User: The target is an AraC family transcriptional regulator from Bacteroidia, possibly a single domain of it, and the design is a 93-residue minibinder.

Target: MDQNKIILGKGLLGIHFGMTQSNVEKKLGKADDIGEYALSENERSITLFYHQRGISFTFESVDQYKLSYISVYSNNFQIFQFIRIGLQKSMLLEELELYQLSKPEFENAYSEAFPTHELIYFPGENLHLWLDNYKISEIQFGPFWEDMKTIVWEE

Starting design: MKYTREEADELLKEAGPDVEKLLAMMMAPDASEFEISLRRSGLDADEADVLLAAFGYEVKAAGLDKMSPEEARRFERLYKQLFPVYLRKRAEQ

This is the structural model for those sequences.
Amino acid sequence: MDQNKIILGKGLLGIHFGMTQSNVEKKLGKADDIGEYALSENERSITLFYHQRGISFTFESVDQYKLSYISVYSNNFQIFQFIRIGLQKSMLLEELELYQLSKPEFENAYSEAFPTHELIYFPGENLHLWLDNYKISEIQFGPFWEDMKTIVWEE
Amino acid sequence: MKYTREEADELLKEAGPDVEKLLAMMMAPDASEFEISLRRSGLDADEADVLLAAFGYEVKAAGLDKMSPEEARRFERLYKQLFPVYLRKRAEQ
Repeated sequence: MDQNKIILGKGLLGIHFGMTQSNVEKKLGKADDIGEYALSENERSITLFYHQRGISFTFESVDQYKLSYISVYSNNFQIFQFIRIGLQKSMLLEELELYQLSKPEFENAYSEAFPTHELIYFPGENLHLWLDNYKISEIQFGPFWEDMKTIVWEE
Repeated sequence: MKYTREEADELLKEAGPDVEKLLAMMMAPDASEFEISLRRSGLDADEADVLLAAFGYEVKAAGLDKMSPEEARRFERLYKQLFPVYLRKRAEQ
């Protein structure tokens, strides 16, 4: 099971979008940390953090607490055996055309606190690649969207 | 540099108590027991923009080099959750 492969639109480690928190915990064990937020009764979220693996899983009330967001923040995981934490921006862009990804959108993600961050967004794959000082620092991905509004859940 | 510190503070007050509460929760010192996911929040683009600016100033004032590595990573995670929300909401306008 430890392929360490990110499958866009689907998941990683045998964990798939649409799974419950219980399903994820059954496969991976107890999370190292749990985050919880509630802006209102209808806008609640729970995030399971597996810091040793460098991943987190988020479940939101608007999605009936189905897994809808995965963040990867270690170099243990990769997309296409190529995109991973630490990859240089220049190398990413040089070979990106070899892969059938949607047209990327480049964002200047300036913040007073985080002035060296950049974001590359692939809307067709619901994929955000964060860069810090010209290297991939985090991979964020979710389920594929239909009609840009509807999540396509796996069975 | 979209807003000065004073402008961000004023806009935050105008945005209202729910947004002010959210900033307070983001800045809370006990990062290991309480994490916030903003990805599917009900914020509109203006609220997210103001929150990003105010959060940026608060984290800068706290000093990433003056806090534990865990707390610094928590603030970075929150920023990386909020910025995509802002972009999505901006595009909807």

How does the design sit?

Expert: All structures here, and every gain or loss in binding, come from computation, with no measurement to confirm them.

Binder helix 5 lays Y79, F83, P84 and L87 across a target surface that includes E107, A109, L119, H128 and W130. Binder K80 and R90 form salt bridges with target E138 and E107, while binder E76 hydrogen bonds to target H117. Helix 4 meets the target loop at E112 and A113, and helices 2 and 3 reach the strand around target Y37. This design is the first baseline.

User: What does S32K do to the binder?

Expert: Predicted binding is much weaker. Binder S32 sits in a loop without lasting target contact, yet with the longer, positively charged lysine the complex can no longer be modelled reliably. The contacts do not explain why.

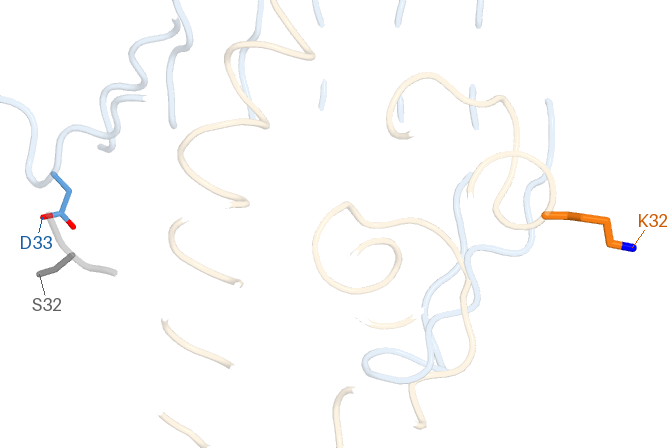
S32K overlaid on the earlier pose near target D33, with the old side chain gray, the new one orange and target residues blue. Dashes in these pictures mark polar contacts in a single prediction; a bond that most other predictions lack is treated as absent in the text.

User: What about E33R/L87M?

Expert: Predicted affinity is about the same, so the baseline stays. In helix 3, either side chain at position 33 only grazes the target around I34. In helix 5, methionine keeps leucine's contact with target E107 and also reaches L119 and Y121. Binder S37 and R39 each lose a hydrogen bond, so gains and losses may cancel.

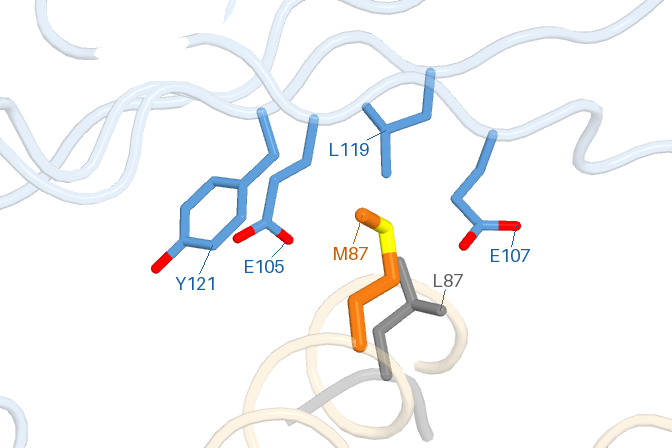
L87M with target E105, E107, L119 and Y121.

User: How does L64M/E76D fare?

Expert: It comes out far behind in the prediction. In the baseline, binder loop residue L64 and helix 5 residue E76 both rest against target F114, and E76 bonds to target H117. The variant has no dependable placement. The shorter aspartate might fall short of the histidine, but the two mutations cannot be separated.

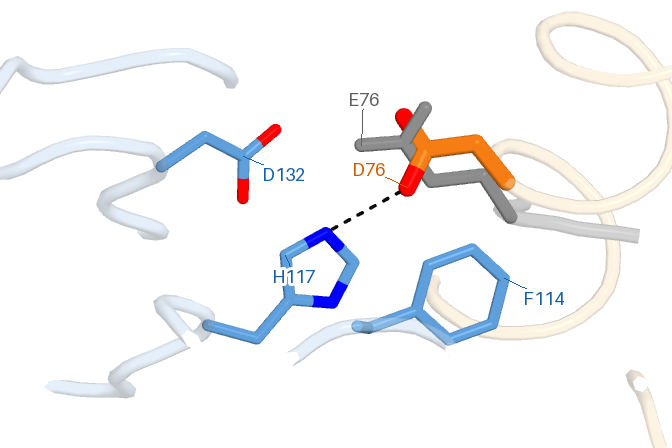
E76D with target F114, H117 and D132.

User: And M1E/E76D?

Expert: This pair is predicted to be severely damaging, again leaving the pose uncertain. Binder M1, at the chain's tip, only brushes target Y110 and E112. Suspicion falls on E76D, which this trial shares with the previous one, although it is not tested alone.

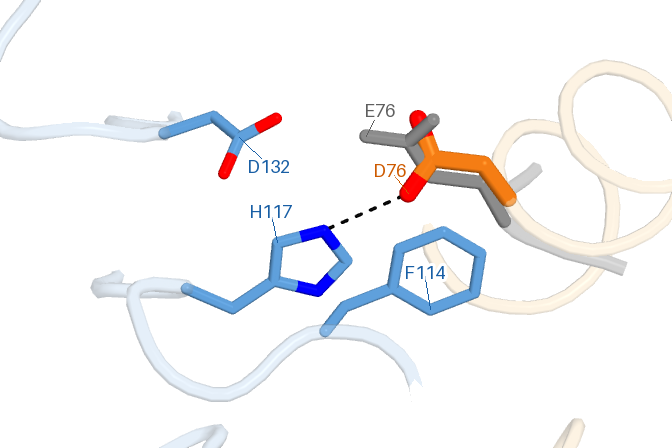
E76D in the M1E/E76D variant, with target F114, H117 and D132.

User: What happens with I36W/G56F?

Expert: Predicted binding is weaker. Tryptophan in helix 3 lies against target Y37, as isoleucine does. In helix 4, phenylalanine turns glycine's faint contact into packing with target Y110, E112 and A113, and nearby binder residues also engage Y110. However, binder E35 and S37 lose hydrogen bonds, and binder Y57 leaves target E112. The added bulk may disturb the fit, though either mutation could be responsible.

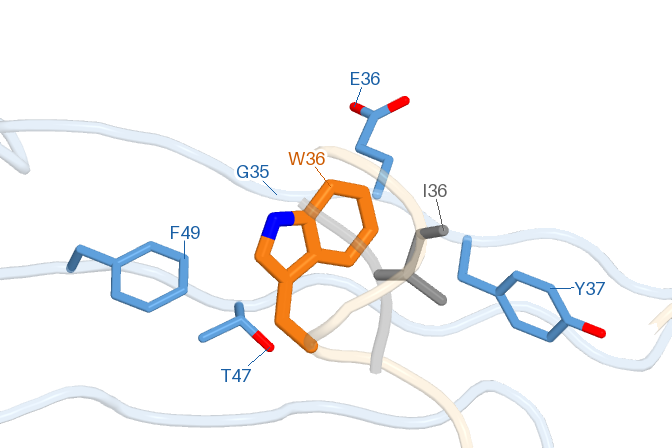
I36W with target G35, E36, Y37, T47 and F49.

User: What does E33D do?

Expert: Predicted affinity is essentially unchanged, and the mutation is not kept. Glutamate only skims target I34, and the shorter aspartate finds no regular partner. Binder F34 loses its contact with target E36, and binder R39 a hydrogen bond to target S68, at no evident cost.

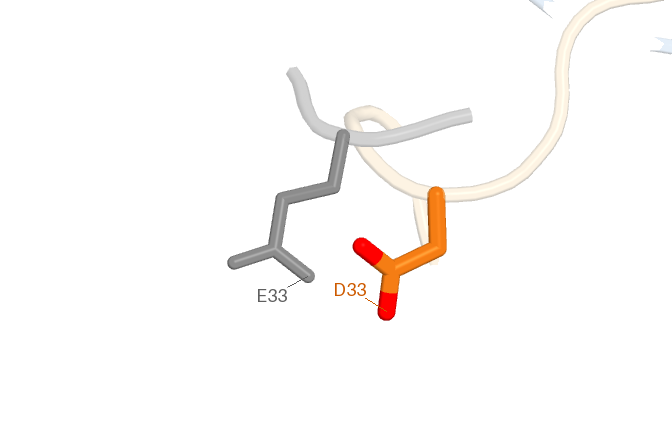
E33D, with no target residue close enough to draw.

User: How about L22F/P84M?

Expert: Predicted binding is much stronger, and this becomes the baseline. In helix 2, leucine touches target Y37, whereas phenylalanine has no persistent contact. In helix 5, methionine lies against target H128 and W130, as proline does. The pose shifts, and binder M25, F34 and E35 give up contacts with target Y37 and E36.

Methionine may mould better to the two rings, and removing proline restores a backbone amide that could steady the helix. That is inference, since neither mutation is isolated.

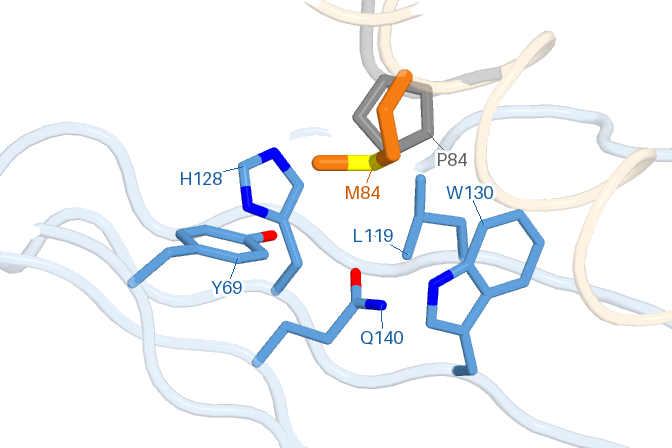
P84M with target Y69, L119, H128, W130 and Q140.

User: What does E76L do on that baseline?

Expert: Predicted affinity is far lower, with no trustworthy pose. Glutamate lies near target D132, a like charge, but also touches F114 and bonds to H117. Leucine removes the charge but cannot hydrogen bond, which suggests the bond matters more than the repulsion.

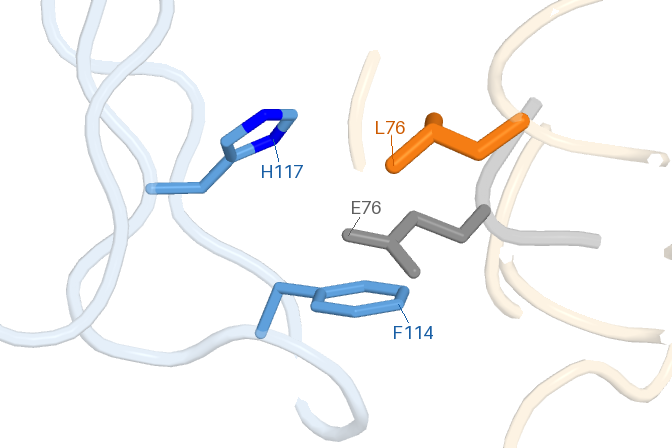
E76L with target F114 and H117.

User: And E76W?

Expert: It too is predicted to be very damaging, and the binder finds no settled position. A large ring could in principle pack with target F114, but it cannot accept a hydrogen bond as glutamate does and may crowd the site.

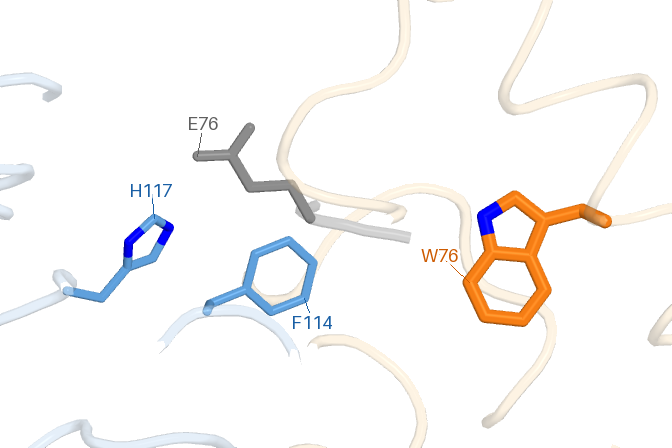
E76W overlaid on the earlier pose, with target F114 and H117.

User: What about E76Y?

Expert: Tyrosine also comes out far behind in the prediction, without a reliable placement. Its hydroxyl can hydrogen bond, but from the end of a rigid ring. Taken together, the variants suggest that the site beside target H117 suits glutamate's particular length, flexibility and carboxylate.

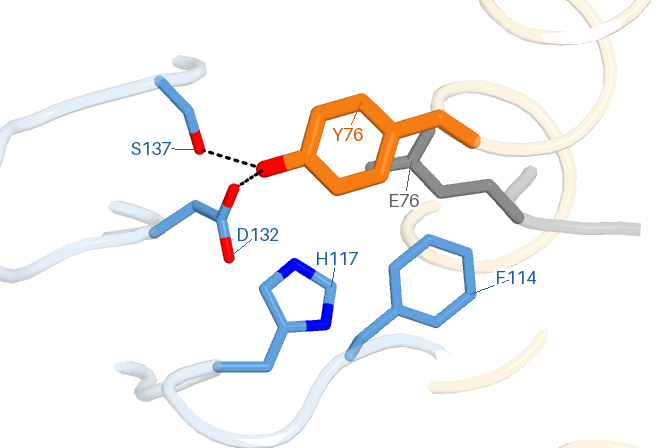
E76Y with target F114, H117, D132 and S137.

User: How does E35F/Y57N do?

Expert: Predicted binding is weaker. Position 35 in helix 3 trades target Y37 for F49, while the small asparagine in helix 4 loses tyrosine's contact with target E112. The pose moves, and although binder S37 and R39 gain polar contacts, binder K60 loses its salt bridge to target E112 and binder Y79 leaves target W130. A looser hold on the E112 loop is a plausible cause, but the mutations are not tested separately.

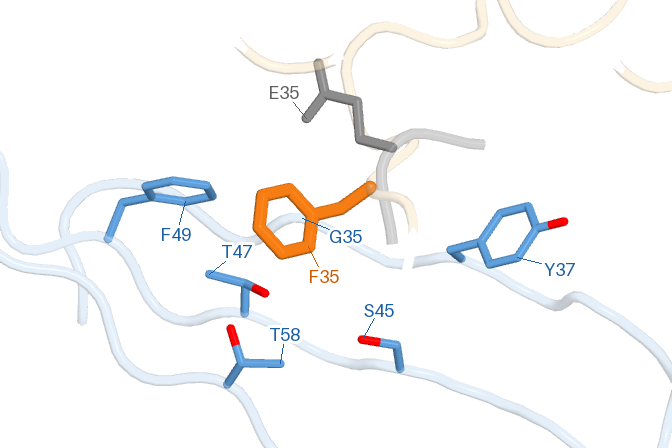
E35F with target G35, Y37, S45, T47, F49 and T58.

User: What is the effect of F83W?

Expert: Predicted affinity is lower. Binder F83, in helix 5, nestles among target E107, N108, A109, L119 and W130. Tryptophan keeps all but N108, and the binder shifts, picking up contacts elsewhere. The larger ring probably fits this spot less well.

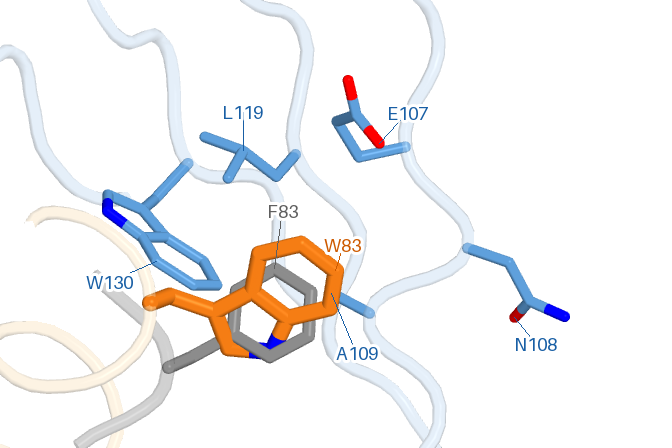
F83W with target E107, N108, A109, L119 and W130.

User: And L87A?

Expert: Predicted binding is much weaker. Leucine, a helical turn beyond F83, leans on target E107, which alanine scarcely reaches. The pose changes, and binder Y79 loses target W130. Since methionine is tolerated here in an earlier pair, the position seems to need a sizeable nonpolar side chain.

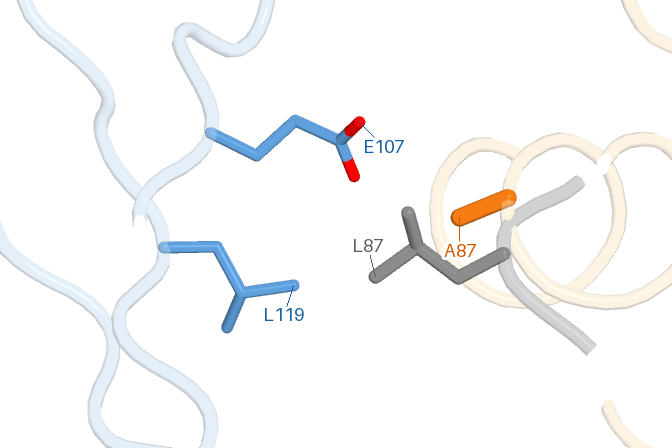
L87A with target E107 and L119.

User: What does S32M do?

Expert: It is predicted to be tolerated, with no real gain, so the baseline stays. Neither side chain holds onto the target, although the pose shifts and helix 3 gains contacts with target Y37, D63 and Y69. Length alone therefore seems unlikely to explain the lysine result, though the baselines differ.

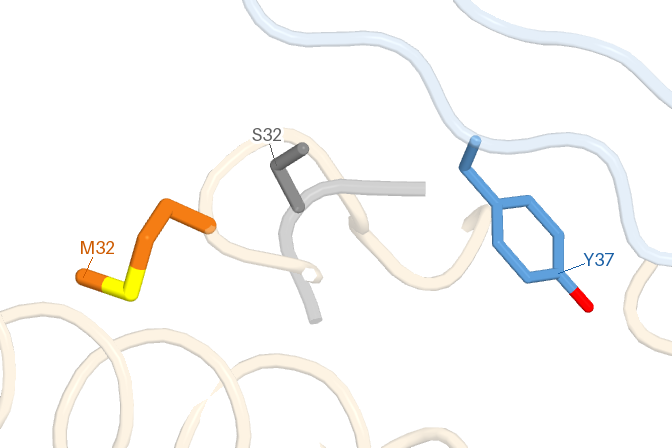
S32M with target Y37.

User: What about E33D on the current baseline?

Expert: Here it is predicted to be highly advantageous, and it joins the baseline. Glutamate has no stable contact, whereas aspartate sits against target Y37. The pose shifts so that binder F34 meets target E36, Y37 and A38, while binder Y79 leaves target W130. The shorter side chain may let helix 3 settle onto that strand. The same mutation is neutral on the starting design, so its predicted benefit depends on the L22F/P84M background.

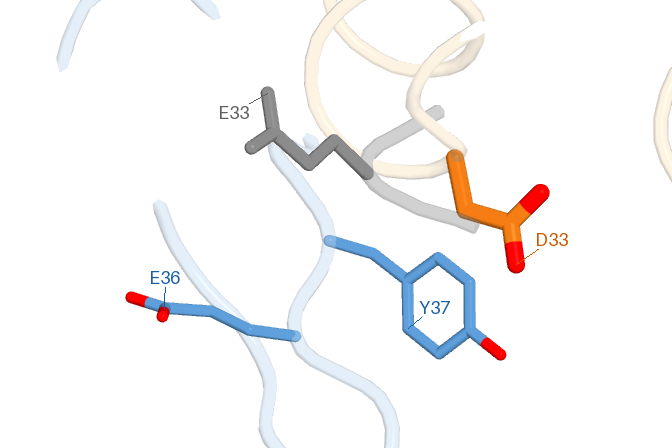
E33D with target E36 and Y37.

User: How does Q81L fare?

Expert: It comes out behind in the prediction. In helix 5, leucine presses on target Y37, which glutamine only grazes, and binder R77, V85 and R88 gain contacts. But binder D33 loses target Y37, and binder F34 loses target A38 and R44. Leucine may be competing with helix 3 for the same patch.

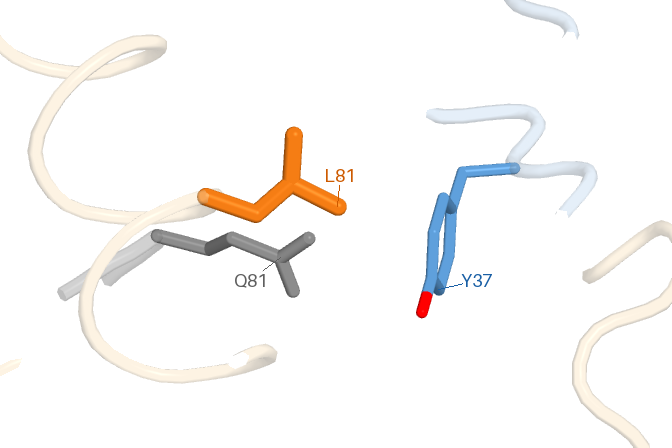
Q81L with target Y37.

User: Which design is best overall?

Expert: The one carrying L22F/E33D/P84M. Its predicted binding is much stronger than the starting design's, and its interface is modelled with confidence.

Final design: MKYTREEADELLKEAGPDVEKFLAMMMAPDASDFEISLRRSGLDADEADVLLAAFGYEVKAAGLDKMSPEEARRFERLYKQLFMVYLRKRAEQ

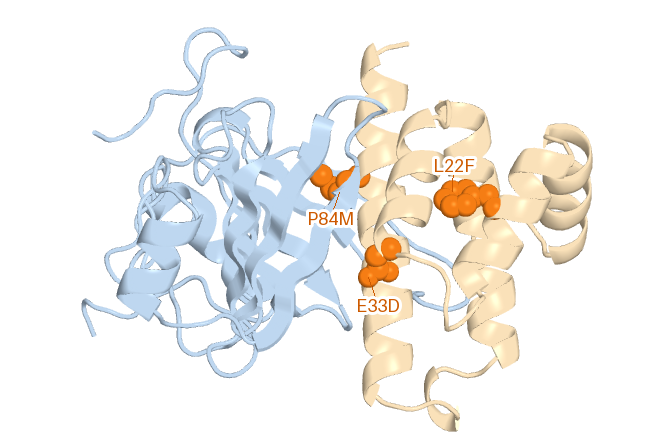
The whole final complex, with the target pale blue, the binder pale orange and side chains that differ from the start as orange spheres.

User: What does this target want from a binder?

Expert: The predictions favor an interface built on helix 5: glutamate at 76 for target H117, phenylalanine at 83 among target A109, L119 and W130, and a substantial nonpolar side chain at 87 against target E107. Methionine at 84 covers target L119, H128 and W130, though it shares its credit with L22F. Binder Y79 bonds to the target backbone at A109 and Y110, and binder K80 and R90 pair with target E138 and E107, but none of these three is varied.

On the flanks, the best model has binder G56, Y57 and K60 holding the target's E112 and A113 loop, and a short aspartate at 33 beside aromatic F34 on the strand around target Y37.

The predictions argue against replacing binder E76, enlarging F83, shrinking L87, or placing lysine at 32 or leucine at 81. They also disfavor I36W/G56F and E35F/Y57N, where new contacts come at the expense of existing ones.